Interviewer: What is the target, and where does the binder sit on it?

Designer: It is a monooxygenase from Actinomycetes, possibly just one domain. An 88-residue minibinder lies along one of its strands, pairing backbone to backbone and packing side chains around it. Every structure and outcome here is computed, with no experiment behind it.

Interviewer: The target sequence is: MSAAESAMSSGESVGPVLHATPFARTVISAIRDENEQVVVQDEGAYLRVLAPRICRLSRAGLEAATGVAVRFPGELEVVMSSFTGIMQLTEDDAVWRLAGEPS

The starting binder is: HRTYTIDEDITVEDGKLTVDVEPDKFSFTVTVDEDEEDGEEELTLKDGDEEIDVTIIIRNGRLTITIRFPDGRPIYFYFDLNTLFALQ

Backbone model:
């Protein structure tokens, strides 16, 4: 079991669940470029993306991966069926993070 | 190219989610019971000549908080209620 899979078992992983489309795979590539430890669970119709504690995706990073402008966050929202954690979307960034309480 | 600072804090206890949100100099709290029905609420917060609009939507197990600043740019927070209440 990888470190990311162990974090998932303990409830410490976060990220989007995406419809399994070519665009979603480009989103995943951009996420891997911006996050150090990313696990992708292929659930057939869906791809579950998980990173420990925080997962980040920028419009700039996604546009670099596609090579074209992206309507952000709208095009992300179209392919995202659900997510783990708390999601914050702006015109420039998507962030998934743990439901945080200060320790 | 205006930048907004937003902090939030989340507590889940006794079947109640509490979200404290502090966009820039504003502050508000959203409370959701585990059995809360779907719904929508809108707030306007004012501080002098500045104001923000907040829309709170509970639908299909999701809490959405939308904050609109005077320049019209929205910021969205999404909370998966089923997952959050499972953590308590």
């Amino acid at each position: 079991m990888s470190a990311a899979e162990s974090a998932m078992s303990s409830g410490e992983s976060v990220g989007p669940v995406l419809h399994a489309t070519p665009f979603a795979r480009t989103v995943i590539s951009a996420i891997r470029d911006e996050n150090e430890q990313v696990v992708v669970q292929d659930e057939g119709a869906y791809l579950r993306v998980l990173a420990p504690r925080i997962c980040r995706l920028s419009r700039a990073g996604l546009e670099a991966a596609t090579g074209v402008a992206v309507r952000f966050p709208g095009e992300l929202e179209v392919v995202m069926s659900s997510f783990t954690g708390i999601m914050q979307l702006t015109e420039d960034d998507a962030v998934w993070r743990l439901a945080g309480e200060p320790s | 190219h205006r930048t907004y600072t937003i902090d939030e804090d989340i507590t889940v206890e006794d079947g109640k989610l509490t979200v404290d949100v502090e966009p820039d100099k504003f502050s508000f709290t959203v409370t959701v019971d585990e059995d809360e029905e779907d719904g929508e609420e809108e707030l306007t917060l004012k501080d002098g000549d500045e104001e923000i609009d907040v829309t709170i939507i509970i639908r299909n197990g999701r809490l959405t908080i939308t904050i609109r600043f005077p320049d019209g740019r929205p910021i969205y927070f999404y909370f998966d209620l089923n997952t959050l209440f499972a953590l308590q």

What holds them together?

Designer: In binder strand 7, Y76 and Y78 make backbone hydrogen bonds with target L89 and M87, respectively. Y76 also rests against L89, and Y78 against target F83, M87 and L89. Binder I75, F77 and F79 meet target T90, Q88 and I86, in that order. From strand 1, binder I10 touches target I86, and binder E8 forms a salt bridge with target R97. This design is the incumbent until a mutant betters it.

Interviewer: Does changing the binder's I to A at position 10 and Y to L at position 76 reduce its predicted affinity?

Designer: Yes, it does. The mutant has no reliable placement on the target. Both replacements are smaller, so they probably cover target I86 and L89 less well, though their effects cannot be separated.

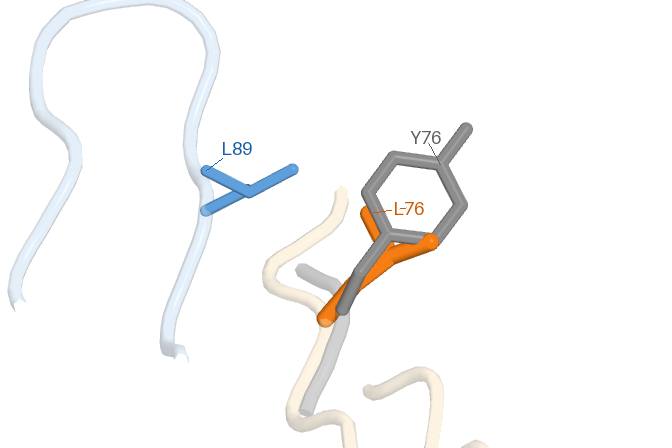
Y to L at position 76 beside target L89, with the old side chain gray, the new one orange and the target blue. Only one of the repeated predictions is pictured each time, with dashes for its possible hydrogen bonds; a bond that most other predictions lack is treated as absent in the text.

Interviewer: Is binding impaired by E to N at position 8 with F to G at position 77?

Designer: Yes, it is predicted to be, and the docking becomes uncertain. Asparagine lacks the charge that pairs with target R97. Glycine leaves no side chain against target Q88 and tends to loosen strands. Either could be responsible.

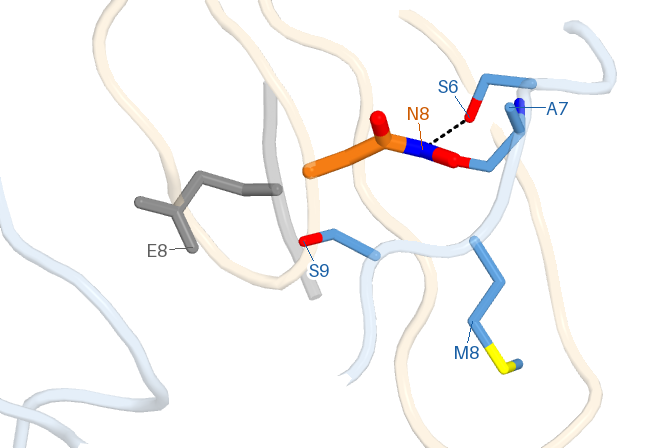
E to N at position 8, with the old binder overlaid on the new pose, near target S6, A7, M8 and S9.

Interviewer: Would a mutant with F to A at position 77 and F to H at position 79 outcompete the incumbent?

Designer: No, it is expected to lose, and it finds no convincing position. The phenylalanines lie against target Q88 and I86, so shrinking one and making the other polar plausibly removes useful nonpolar surface.

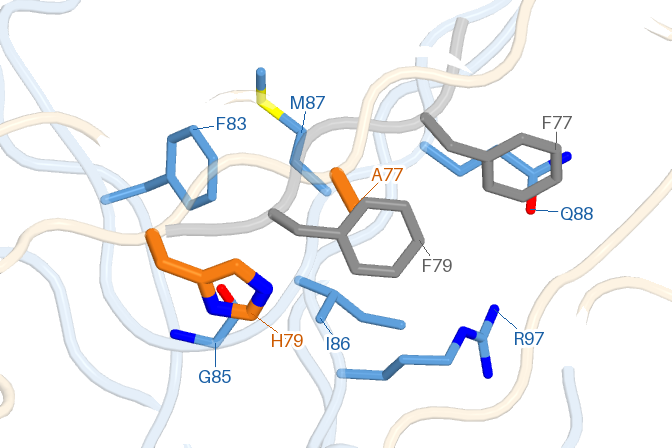
F to A at position 77 and F to H at position 79, near target I86, M87 and Q88.

Interviewer: Compare Y to R at position 78 with the incumbent. Which binds more tightly?

Designer: The incumbent, by prediction. The mutant's pose is unreliable. Tyrosine sits among target F83, M87 and L89, a hydrophobic patch that probably offers arginine's charge little compensation for leaving water.

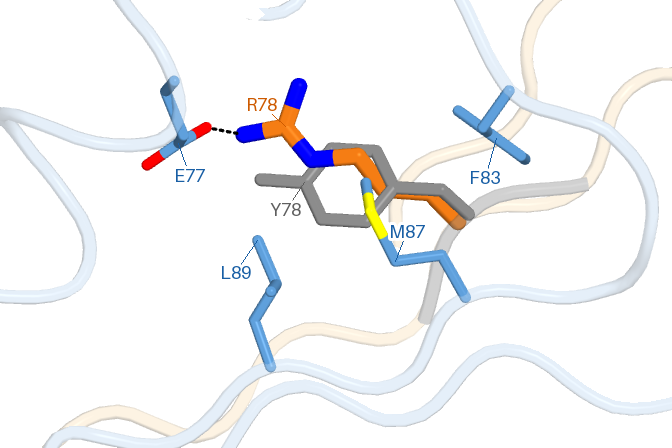
Y to R at position 78, with target E77, F83, M87 and L89.

Interviewer: If the incumbent acquires F to L at position 79, which way does predicted binding move?

Designer: Downward, most likely, and the complex is no longer well defined. Leucine is still hydrophobic, so the contact with target I86 seems to need the reach or flat face of the ring.

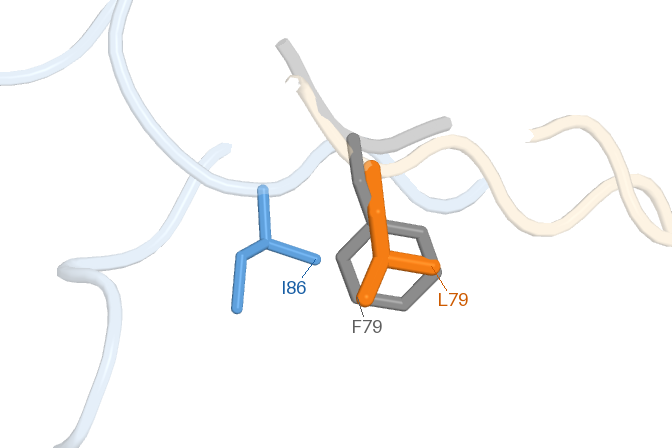
F to L at position 79 beside target I86.

Interviewer: Does D to L at position 9 with Y to N at position 78 reduce affinity?

Designer: Yes, predicted affinity falls, with no dependable pose. Binder D9 has no lasting contact to lose, so suspicion falls on asparagine, which is small and polar for the patch at target F83, M87 and L89. The pair does not prove that.

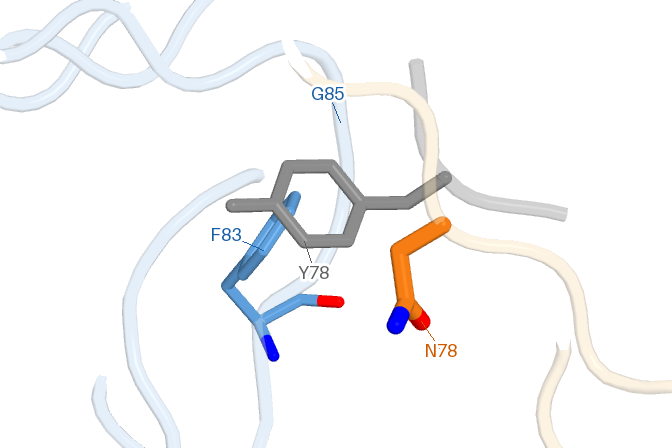
Y to N at position 78, with the old binder overlaid on the new pose, near target F83 and G85.

Interviewer: Is binding impaired by Y to V at position 76 with F to L at position 77?

Designer: No, predicted binding is about the same, so the incumbent stays. Valine keeps the backbone bond to target L89 but loses the packing there, while leucine still meets target Q88. New contacts from binder E8 to target I86 and binder I10 to target A99 may compensate. Valine's liking for strands could also help.

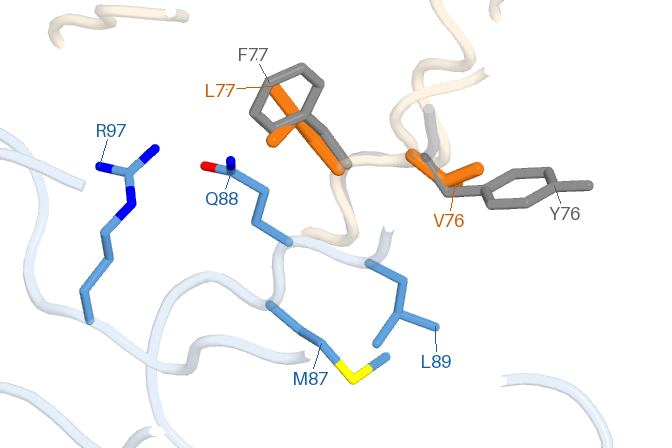
Y to V at position 76 and F to L at position 77, with target M87, Q88, L89 and R97.

Interviewer: Would R to Y at position 73 with F to H at position 77 outcompete the incumbent?

Designer: No, it is predicted to lose, and its placement is doubtful. Binder R73 only grazes target E91, so the likelier cause is a polar histidine against target Q88, where nonpolar phenylalanine and leucine both fit.

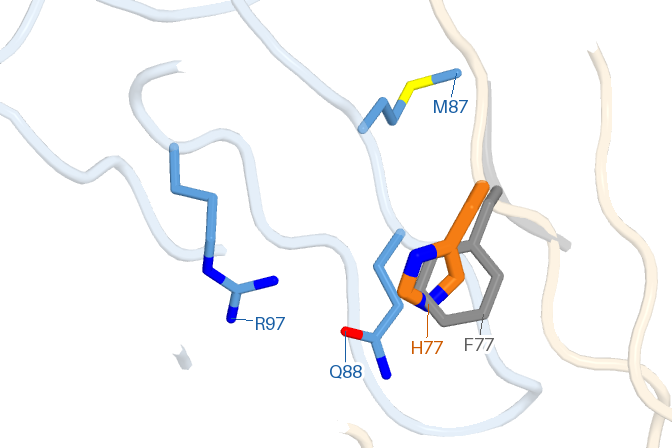
F to H at position 77, with target M87, Q88 and R97.

Interviewer: Which binds more tightly, the incumbent or a mutant with E to F at position 8 and T to I at position 11?

Designer: The incumbent is expected to. The mutant settles into no clear arrangement. Binder T11 has no regular partner on the target, whereas phenylalanine at 8 cannot keep the salt bridge to target R97, which may be the cost.

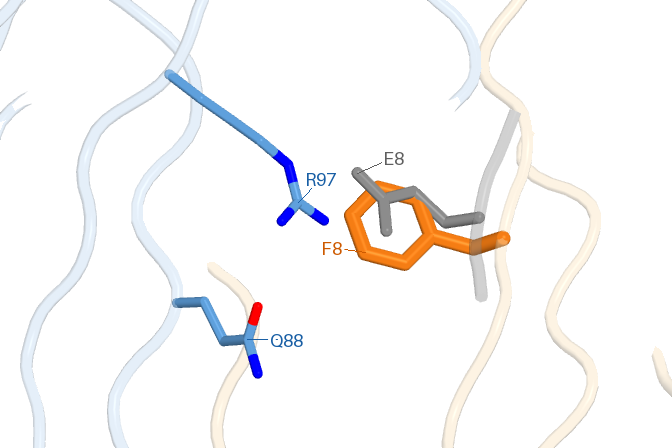
E to F at position 8, with target Q88 and R97.

Interviewer: Suppose the incumbent acquires I to H at position 10 and Y to W at position 76. Where does binding go?

Designer: Far upward in the prediction, and this mutant becomes the incumbent. Histidine keeps the contact with target I86, reaches target A99 and G100, and hydrogen bonds to the G100 backbone. Tryptophan keeps the backbone bond with target L89 while spreading over target P73, L89 and T90. Binder E8 also gains backbone hydrogen bonds with target S103, and binder D9 meets target P102. A broader ring and a hold on the target's tail both plausibly contribute.

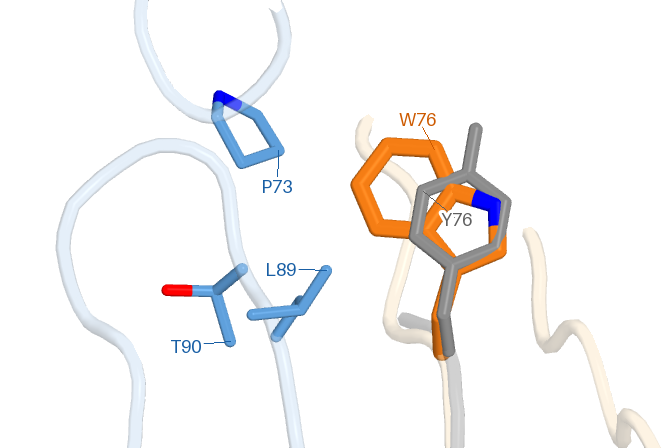
Y to W at position 76, with target P73, L89 and T90.

Interviewer: Does D to G at position 9 with R to M at position 73 reduce affinity?

Designer: Yes, predicted affinity drops sharply. In this incumbent, binder R73 forms salt bridges with target E91 and D92, whereas neutral methionine merely leans on E91. Glycine gives up the contact with target P102 and may make strand 1 too flexible.

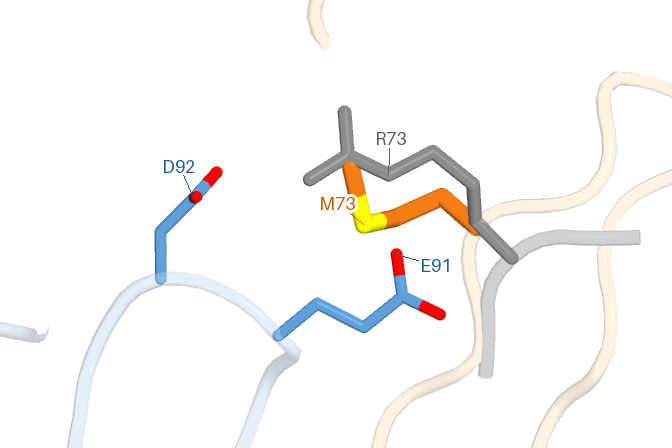
R to M at position 73, with target E91 and D92.

Interviewer: Is binding impaired by E to Q at position 8 with I to Q at position 75?

Designer: Yes, modelled binding is impaired. Binder Q8 keeps the backbone bonds with target S103 but loses the salt bridge to target R97, and binder R73 loses its bridge to target D92. Binder Q75 still touches target T90 and adds a hydrogen bond to target Q88, apparently too little to compensate.

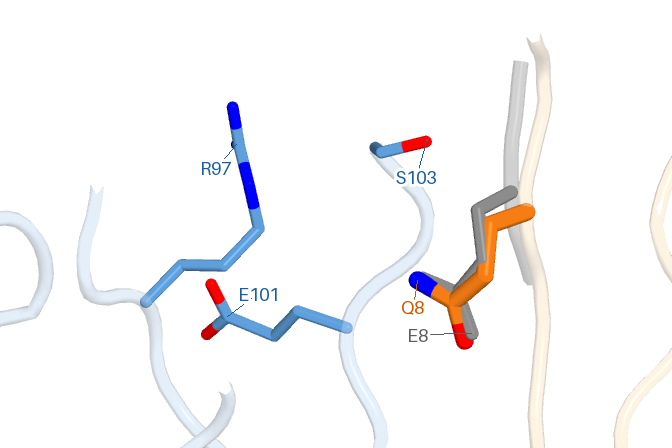
E to Q at position 8, with target R97, E101 and S103.

Interviewer: Would D to N at position 80 with T to E at position 83 outcompete the incumbent?

Designer: Yes, it is predicted to, and both replacements are carried forward. Neither old residue has a consistent contact. Binder N80 now lies against target F83 and hydrogen bonds to its backbone, while binder E83, in helix 1, bonds to the backbone of target G85. Together they seem to extend the interface by satisfying exposed backbone groups.

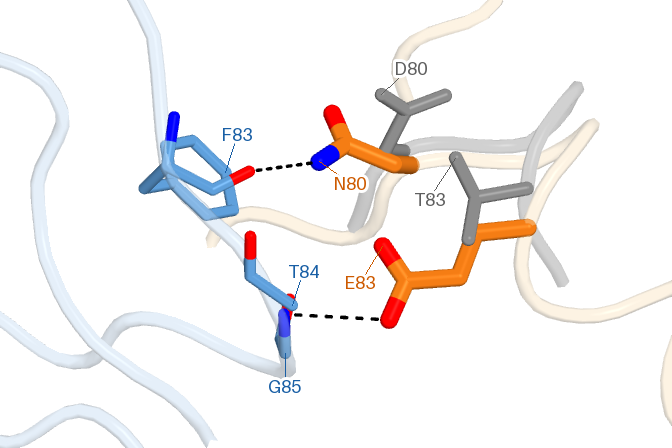
D to N at position 80 and T to E at position 83, with target F83, T84 and G85.

Interviewer: Compare I to V at position 75 with the incumbent. Which binds more tightly?

Designer: The mutant, by prediction, so it becomes the incumbent. Both side chains rest on target T90, and the contacts do not explain the gain.

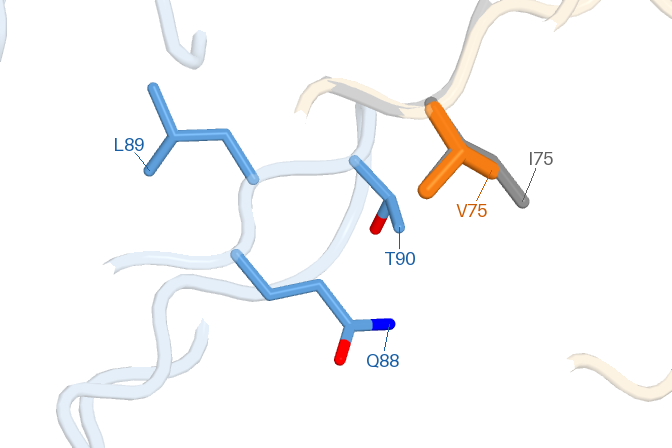
I to V at position 75, with target Q88, L89 and T90.

Interviewer: With E to H at position 8 and R to H at position 73, which way would binding move?

Designer: Steeply downward, as computed, with no trustworthy pose. By now binder E8 holds target S103 through its backbone, and binder R73 only brushes target E91, so the contacts hardly explain so large a drop. Losing both charges may matter at longer range.

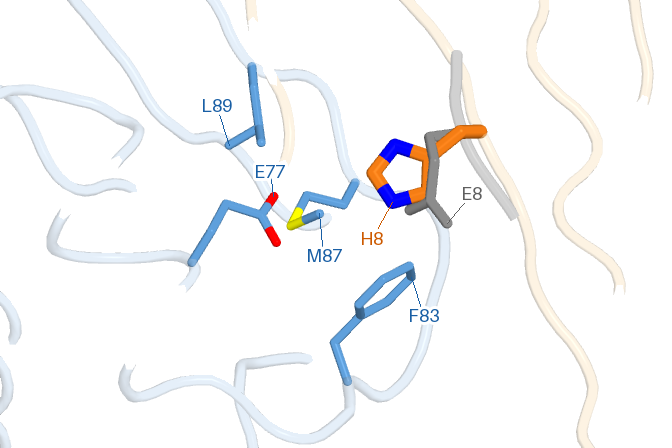
E to H at position 8, with the old binder overlaid on the new pose, near target E77, F83, M87 and L89.

Interviewer: Does H to R at position 10 with Y to F at position 78 reduce affinity?

Designer: Yes, predicted affinity is greatly reduced. Phenylalanine keeps tyrosine's contacts, which points tentatively to the arginine. It still touches target I86 and A99, but leaves G100 and bonds to the A99 backbone instead. Binder E8 lets go of target S103, and binder L84 of target I86, suggesting a disturbance beyond position 10.

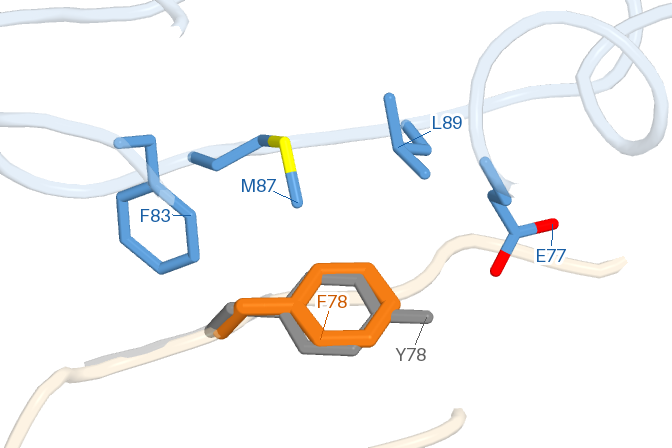
Y to F at position 78, with target E77, F83, M87 and L89.

Interviewer: Is binding impaired by E to T at position 8 with W to L at position 76?

Designer: Yes, severely in the prediction, and the binder cannot be placed with confidence. Leucine probably cannot span target P73, L89 and T90 as tryptophan does. Threonine also removes a charge and might disturb the pairing with target S103.

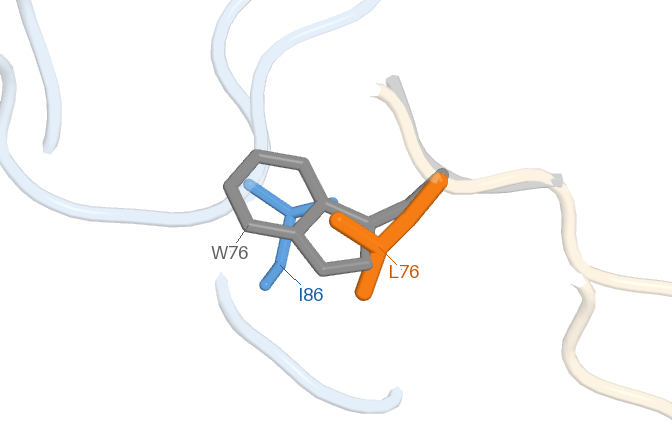
W to L at position 76, with the old binder overlaid on the new pose, near target I86.

Interviewer: Would W to M at position 76 alone outcompete the incumbent?

Designer: No, it is expected to lose. Methionine keeps the backbone bond and packing with target L89 but misses target P73 and T90. A new hydrogen bond from binder Y78 to target E77 does not make up the difference. This single replacement supports the idea that tryptophan's breadth matters.

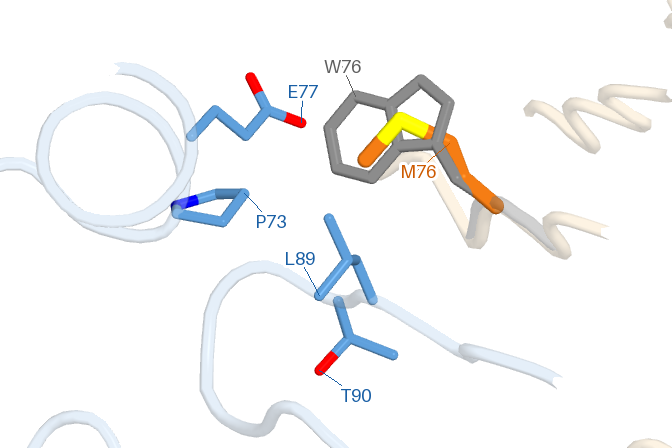
W to M at position 76, with target P73, E77, L89 and T90.

Interviewer: Which binds more tightly, the incumbent or a mutant with H to Y at position 10 and P to H at position 74?

Designer: The prediction favors the incumbent. Tyrosine retains target I86 and the bond to G100, but no longer nestles against target A99 and G100. Binder E8 again releases target S103, and binder L84 leaves target I86. Binder H74 hydrogen bonds to target E91, which proline only touches, and binder R73, V75 and W76 gain contacts with target D92, Q88 and E91, respectively. Those gains appear not to offset the losses.

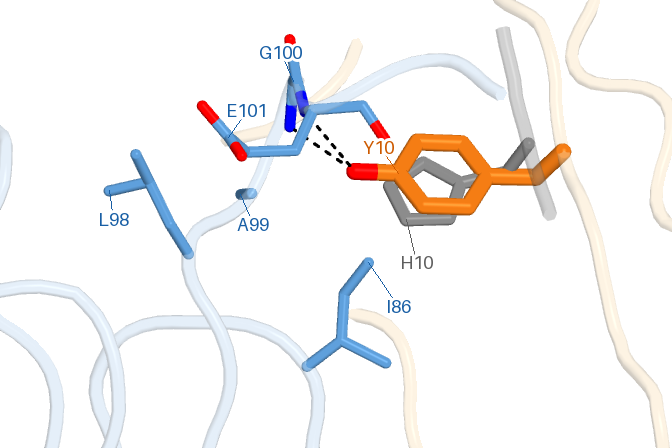
H to Y at position 10, with target I86, A99 and G100.

Interviewer: Which design is best overall?

Designer: The one carrying I to H at position 10, I to V at 75, Y to W at 76, D to N at 80 and T to E at 83. Its predicted binding is far better than the start's, and its interface is modelled with confidence.

Its sequence is: HRTYTIDEDHTVEDGKLTVDVEPDKFSFTVTVDEDEEDGEEELTLKDGDEEIDVTIIIRNGRLTITIRFPDGRPVWFYFNLNELFALQ

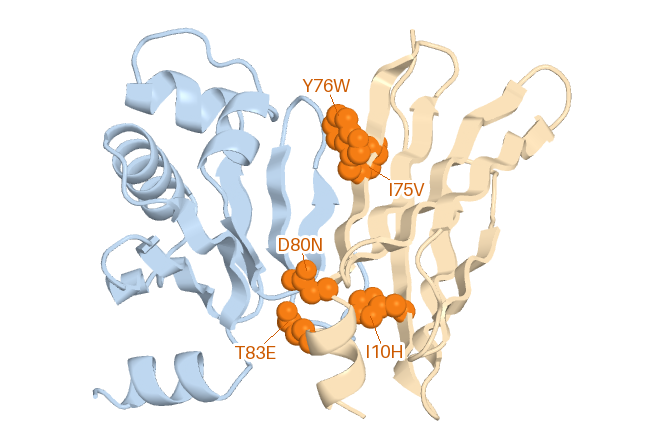
The final complex, with the target pale blue, the binder pale orange and side chains that differ from the start as orange spheres.

Interviewer: So what does this target want from a binder?

Designer: The predictions favor a strand paired with the backbone of target M87 and L89 and furnished with rings: tryptophan at 76 across target P73, L89 and T90, tyrosine at 78 in the hydrophobic patch, and phenylalanine at 79 on target I86. They prefer valine to isoleucine at 75, and appear to want a sizeable nonpolar residue at 77.

Around that core, they favor polar side chains that reach target backbone: histidine at 10 for G100, asparagine at 80 for F83 and glutamate at 83 for G85. They also favor keeping binder E8 and D9 beside the target's tail, and binder R73 near target E91 and D92, although all the evidence for these outer positions comes from paired replacements.

They disfavor arginine at 78, leucine at 79 and trading away the tryptophan at 76. Less certainly, they argue against tiny or polar residues at 77, asparagine at 78, and bulkier substitutes for histidine at 10.